# Side-chain swaps in a minibinder for a Vibrionaceae tetratricopeptide repeat protein

The target was a tetratricopeptide repeat protein from Vibrionaceae.

Target sequence: MTKPNVEDISRFNRYFAIESNNEFWSLSESDLNEEEKHRLMVTAFSSLYHWKEVGTQENVELANLAVARSLCVNQSPLSVSFAQTAYHYFDKSGADWIQAFTNAVLSHALLIVGEKAQSIELYEKALSIQSDLSEGDKQVFDATFNTMPDPIIMVTTKH

Starting binder: MRRRFTPEERRRRARLHRLAREFSYENLDNPDVPESALLFPGAARFARLAAEYPEVREFIESH

Predicted starting complex, target first:
């Protein structure tokens, strides 16, 4: 059996990073059953793993954002650290729709851990950025944003 | 929060996600295709890329 060479390993890491990313976003735009919610995490972490092998910091931070989103969908408090990393990177350097997205995802993560005031602040910032997006960028952002909770109208769950 | 997709729109989006994955596989090493056309955040963006990149439009139309 012959070991893959370094160039083949690099090429396959890039392929799986991209493939995982694309499946993630396909799932992220729809209503998900429990198995699909778990698949969302699998695709997000796969994309993060493979981008860490071959990607730029931007690639990695987009994958961190995907992981944060997947953890939010699964009600995991672990989402906060991944969302914060992506937020710190993109807050001043990302395209406008990505900045709207990082604020929205961090808002959702903070809501899960009970930080309602901070969640509302970030959600309002995401809405402000959304209002200034081009129609095409707004369409891209809205496809996932419309699946997220609004912390302003959310009632604290009983437990 | 409410999603507004009809069953027809959902089917169109599912097709676009599948085509985006196939496009990325076929063009991973293609120097004429920019990385932004391969790194796709969802069906909405892949459909929009067809207006910006003839390669994407042609792929969607042929598949």
């Amino acid at each position: 059996m012959t070991k893959p060479n370094v160039e083949d390993i690099s090429r396959f890491n890039r392929y799986f990073a991209i493939e995982s990313n694309n499946e993630f976003w396909s799932l992220s735009e729809s209503d998900l059953n429990e198995e699909e919610k778990h698949r969302l995490m699998v695709t997000a972490f796969s994309s993060l793993y493979h981008w860490k092998e071959v990607g730029t910091q931007e690639n990695v931070e987009l994958a961190n954002l995907a992981v944060a989103r997947s953890l939010c969908v699964n009600q995991s408090p672990l989402s906060v650290s991944f969302a914060q990393t992506a937020y710190h990177y993109f807050d001043k350097s990302g395209a406008d729709w990505i900045q709207a997205f990082t604020n929205a995802v961090l808002s959702h993560a903070l809501l899960i851990v009970g930080e309602k005031a901070q969640s509302i602040e970030l959600y309002e910032k995401a809405l402000s950025i959304q209002s200034d997006l081009s129609e095409g960028d707004k369409q891209v952002f809205d496809a996932t944003f419309n699946t997220m909770p609004d912390p302003i109208i959310m009632v604290t769950t009983k437990h | 929060m409410r999603r507004r997709f009809t069953p027809e729109e959902r089917r169109r989006r599912a097709r676009l996600h599948r085509l985006a994955r196939e496009f990325s596989y076929e063009n991973l090493d293609n120097p004429d295709v920019p990385e932004s056309a391969l790194l796709f955040p969802g069906a909405a963006r892949f459909a929009r890329l067809a207006a910006e990149y003839p390669e994407v439009r042609e792929f969607i139309e042929s598949h």

All structures and binding effects described here were predicted by a model, and none was measured at the bench.

## Helix 1 and the loop that follows it

The first variant, R21->K, changed a helix 1 arginine that formed a salt bridge with target E19. Computed binding stayed about level, so the starting design remained the parent. Lysine kept the bridge and packed against E19, which probably sufficed here, although binder F40 lost its backbone hydrogen bond to target N22.

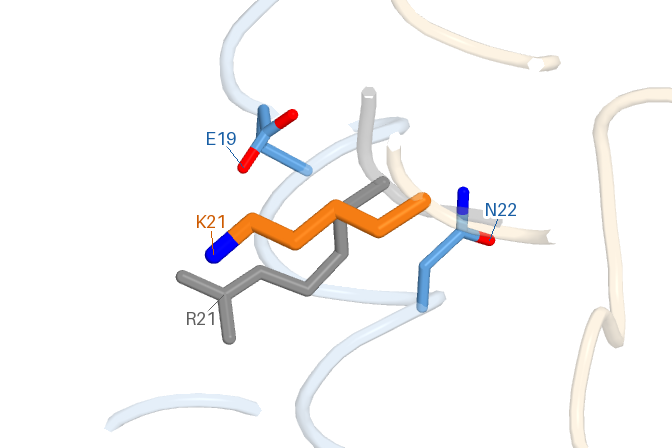
R21->K beside target E19 and N22, with the old side chain gray, the new one orange and target residues blue. Only one of the repeated predictions is pictured each time, with dashes for its possible hydrogen bonds; the text goes by what most predictions agree on, which may be fewer bonds.

H17->L replaced a helix 1 histidine that lay against target S26 and hydrogen bonded to target E29. The calculation had no real preference, and the swap was set aside. Leucine retained only the S26 contact, suggesting that the hydrogen bond contributed little.

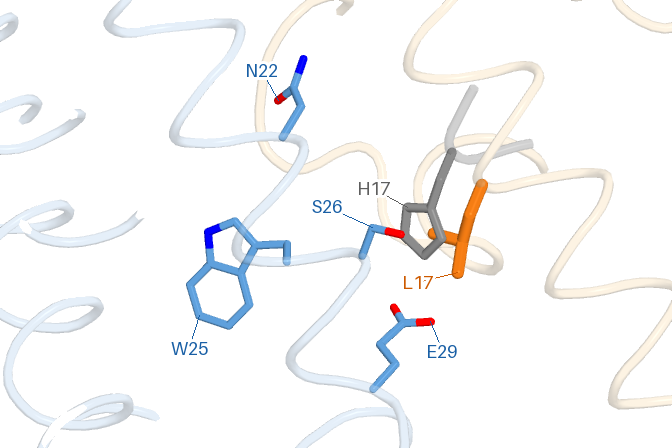
H17->L with target N22, W25, S26 and E29.

In the central loop, L28->K put a charge in place of a leucine resting on target Y15. The variant was inferior by the score. It could not be placed reliably on the target, but lysine plausibly suited the aromatic ring and nearby target arginines less well.

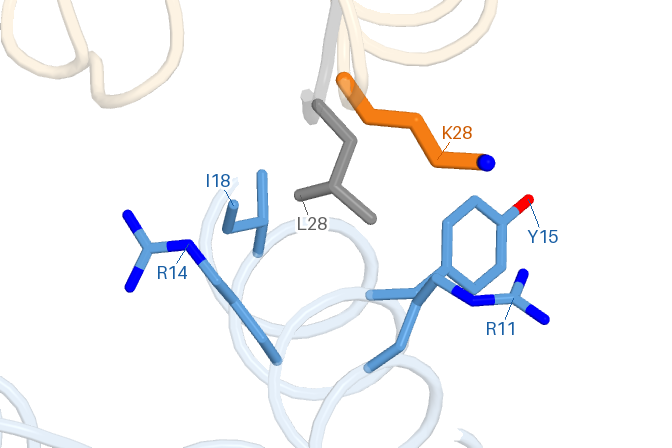
L28->K with target R11, R14, Y15 and I18.

Further along the loop, L39->I reshaped a side chain packed against target I18 and W51. The modelled interface improved, and this variant became the parent. Isoleucine kept both partners, while binder F5 gained contact with target A143 and binder R45 left target V140. Branching closer to the backbone may have fitted this hydrophobic patch better, though the contacts did not settle the cause.

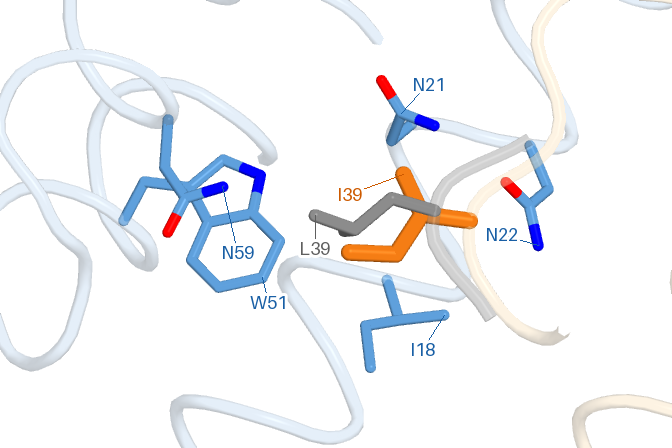
L39->I among target I18, N21, N22, W51 and N59.

## Around target I18 and N22

R21->N/L38->A shortened two side chains. In the new parent, R21 bridged target E19 and E23 and lay against N22 and E23, while loop residue L38 made a backbone hydrogen bond to target N22. Computed binding went down sharply, leaving no trustworthy bound arrangement. Asparagine lacks the charge and reach to bridge the glutamates, a likely cost, but the alanine may also have contributed.

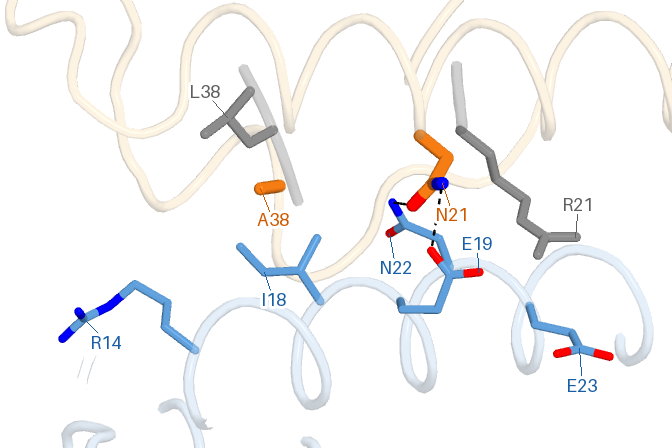
R21->N/L38->A with target R14, I18, E19, N22 and E23.

I39->A/F40->P altered adjacent loop residues: I39 sat on target I18 and W51, and F40 met target N22 through packing and a backbone hydrogen bond. The pair was disfavored by the calculation. Alanine touched target I18 and N21 but no longer W51, and both new residues made backbone hydrogen bonds to N21. Binder R21 also lost its bridge to target E23. Reduced hydrophobic cover and a shifted loop could both have mattered.

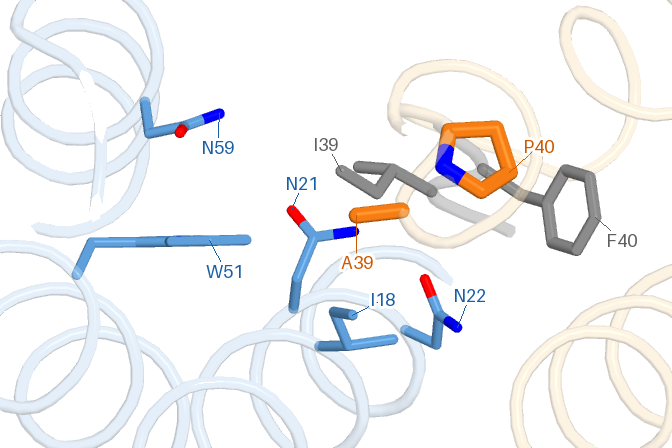
I39->A/F40->P with target I18, N21, N22, W51 and N59.

F40->P alone changed that same N22-contacting residue while leaving I39 intact. It was predicted to destabilize the complex severely, and no dependable binding geometry emerged. Proline restricts the backbone and has no amide hydrogen, which this parent may have accommodated poorly. The milder loss alongside I39->A suggested that its cost depended on the surrounding sequence.

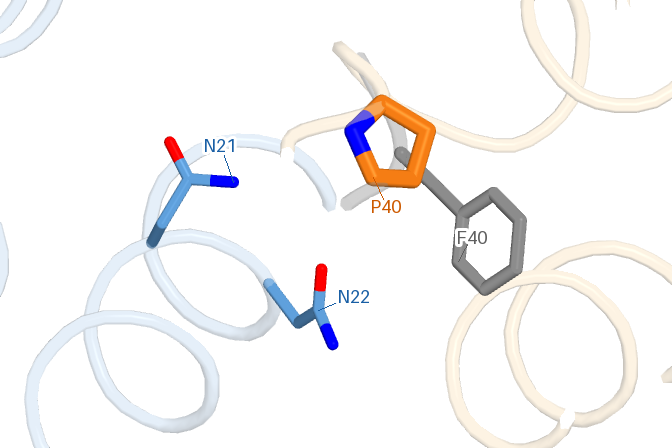
F40->P beside target N21 and N22.

## Helix 1 and its flanking loops

H17->R/P34->D replaced the histidine touching target S26 and E29, together with a loop proline that had no lasting target contact. This variant was far inferior by the score, with a placement too uncertain to read contacts from. Arginine might have crowded the site despite the nearby negative charge, or losing proline might have loosened the loop. Neither swap was tested alone.

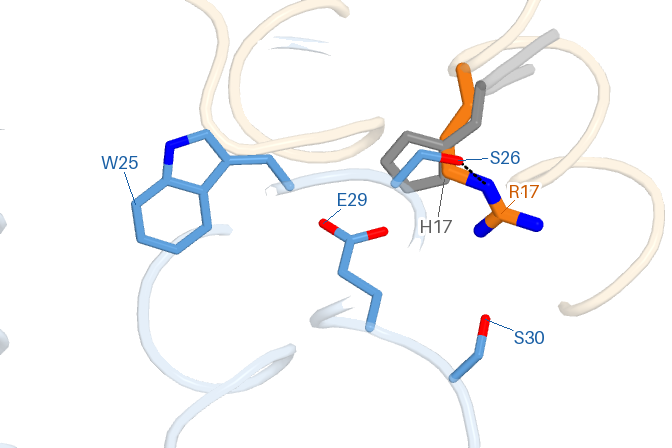
The H17->R swap with target W25, S26, E29 and S30.

R2->Q/L38->F involved both the N-terminal tail and the central loop. Binder R2 hydrogen bonded to the backbone of target F145 and M148 and packed against F145 and N146, while binder L38 had its backbone bond to target N22. The modelled interface deteriorated. Glutamine found no steady partner, phenylalanine lay on target I18 without the N22 bond, and binder R21 lost target E23. New packing elsewhere apparently failed to offset these polar losses, and either swap could have been responsible.

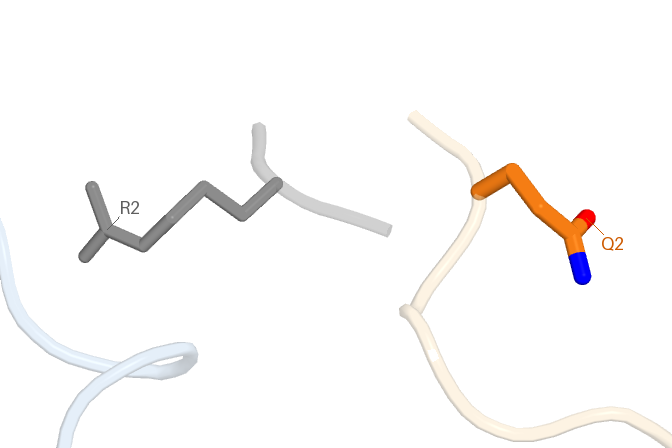
R2->Q with the old binder laid onto the new pose and no target residue near enough to draw.

## The helix 1 face opposite target Y15, E19 and N22

S24->A removed a helix 1 hydroxyl that hydrogen bonded to target N22. The variant was about equal by the score and was not kept. Alanine only grazed target I18 and N22, and its preference for helices may have balanced the missing bond.

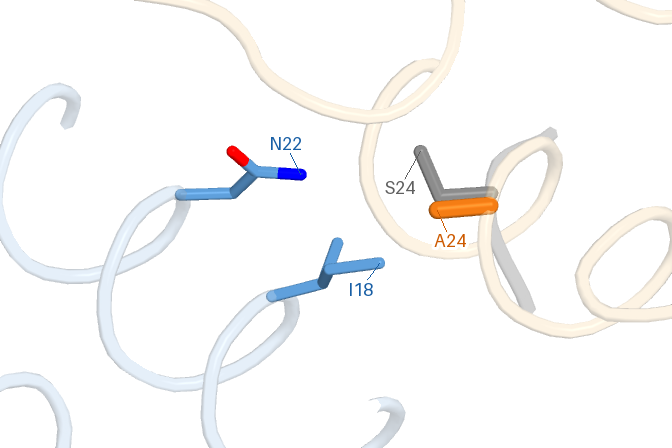
S24->A beside target I18 and N22.

One position along, Y25->W enlarged the binder ring that rested against target Y15. Computed binding went down. Tryptophan still packed on Y15, so the contacts offered no clear explanation, though the bulkier ring may have fitted awkwardly.

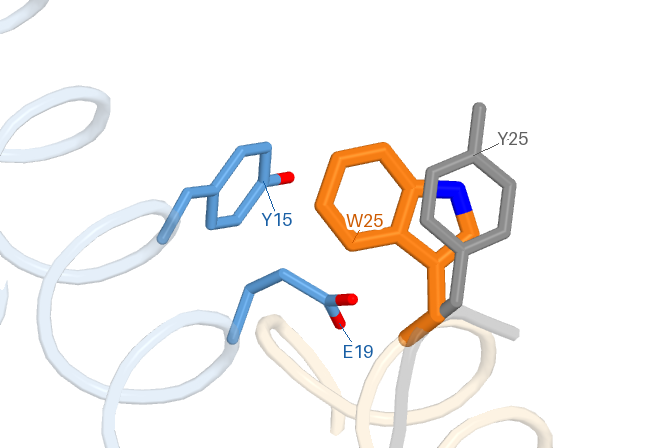
Y25->W with target Y15 and E19.

R21->K was then applied to the I39 parent, where the arginine bridged both target E19 and E23. The calculation disfavored it. Lysine scarcely reached E19, and binder F40 again lost its backbone bond to target N22. Lysine had sufficed when there was one glutamate to engage, but arginine's broad guanidinium group was probably better able to span the pair.

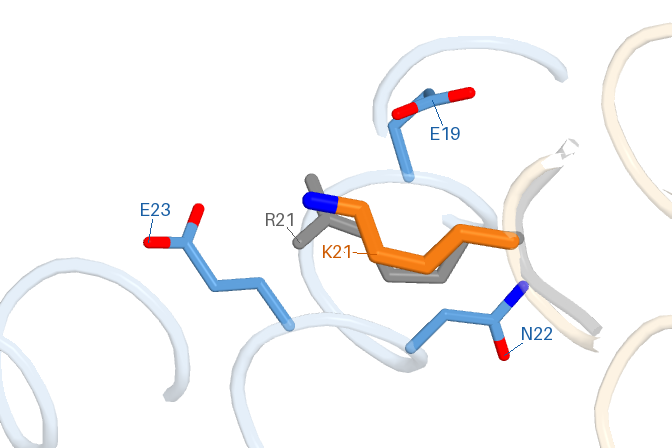
R21->K with target E19, N22 and E23.

Y25->R exchanged the tyrosine lying on target Y15 for a long, positively charged side chain. The swap was predicted to stabilize the complex and joined I39 in the parent. The arginine formed a salt bridge with target E19 in place of the ring packing. Complementing this acidic part of the target helix seemed more valuable than an aromatic contact.

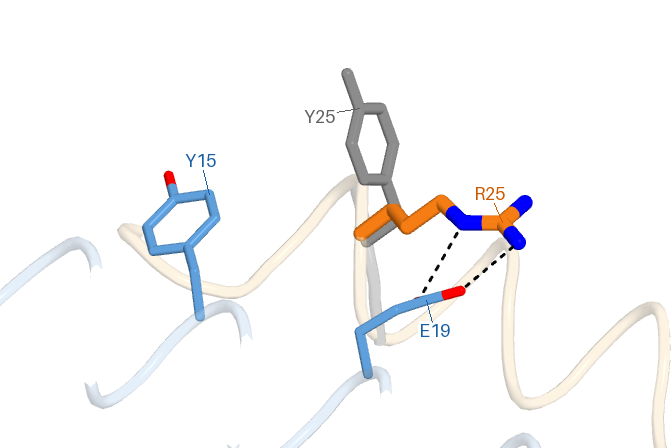
Y25->R with target Y15 and E19.

## The central loop and helix 1 along target R11 to E23

D29->E lengthened a binder loop residue that formed a salt bridge with target R11. Computed binding hardly moved, and the parent kept its aspartate. Glutamate preserved the bridge and added packing on R11, suggesting that either length could deliver the negative charge.

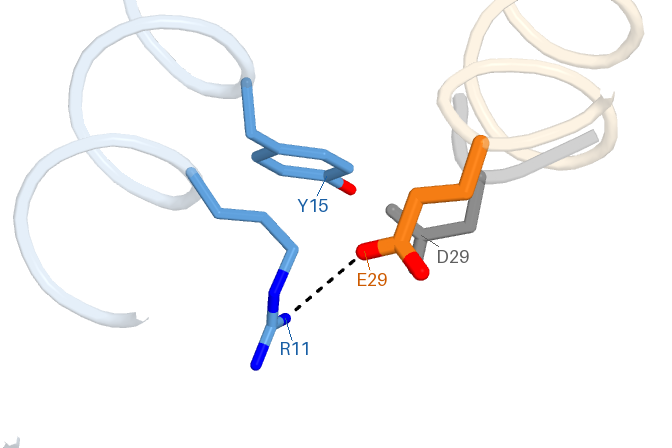
D29->E beside target R11 and Y15.

R21->Y/E35->Y put aromatic rings at two charged positions: R21, paired with target E19 and E23, and loop residue E35, which packed against and bridged target R14. The modelled interface deteriorated badly, and the binder had no convincing placement. Tyrosine cannot replace those charge pairings, which was the likely trouble, although each swap's share remained unknown.

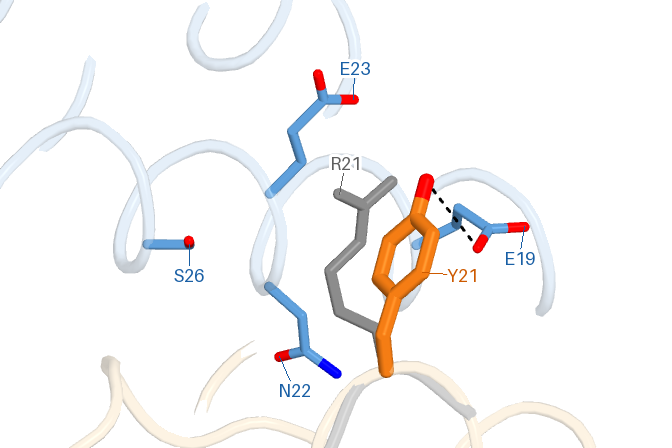
The R21->Y swap with target E19, N22, E23 and S26.

S24->A/F40->P, made on the parent carrying R25 and I39, changed two residues that hydrogen bonded to target N22, one from helix 1 and one from the loop. The variant was superior by the score and became the parent. The alanine lightly brushed target I18 and N22, and the proline made only slight contact with target N22 and W25. The new contacts lay elsewhere: binder L28 gained packing on target R11 and a backbone hydrogen bond to target R14, and binder E35 hydrogen bonded to target N59.

On the earlier parent, S24->A had been neutral and F40->P strongly disfavored. Perhaps A24, R25 or both let the stiffer loop settle in a more useful position, but no variant separated these possibilities.

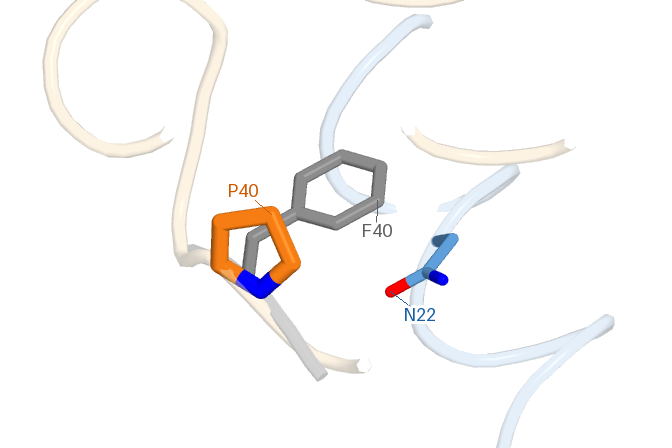
The F40->P swap beside target N22.

## The interface as a whole

The best design carried S24->A/Y25->R/L39->I/F40->P. It was far superior to the start by the score, and its interface was predicted with confidence.

Final binder: MRRRFTPEERRRRARLHRLAREFARENLDNPDVPESALIPPGAARFARLAAEYPEVREFIESH

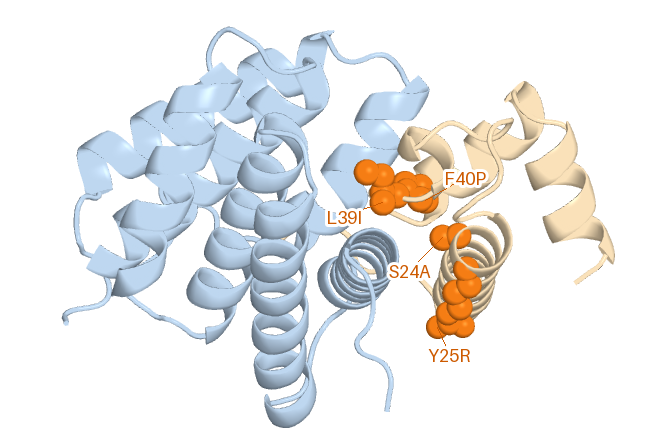
The final complex, with the target pale blue, the binder pale orange and side chains that differ from the start as orange spheres.

The predictions favored a binder that matched the changing chemistry along the target helix from R11 to E23. At the acidic end, they preferred arginine at binder position 21, spanning target E19 and E23, and another at 25, facing E19. At the basic end, binder D29 and E35 paired with target R11 and R14, and either acid served at 29. Aliphatic side chains covered the hydrophobic surface between them, with binder L28 on target Y15, binder L38 on target I18, and isoleucine preferred to leucine at 39, against target I18 and W51.

Beyond that helix, binder R2 held the target backbone at F145 and M148, binder R13 bridged target E29, binder P41 packed on target W25, W97 and V140, and binder R45 and R48 paired with target D137. None of these was varied alone, so their importance was inferred from the modelled contacts. Binder position 17 tolerated histidine or leucine.

The calculation disfavored lysine at 28, tryptophan at 25 and, once both target glutamates were engaged, every variant that replaced R21. It favored proline at 40 only in the company of A24, R25 and I39, so the predictions supported carrying those residues together and avoiding the proline as a lone swap.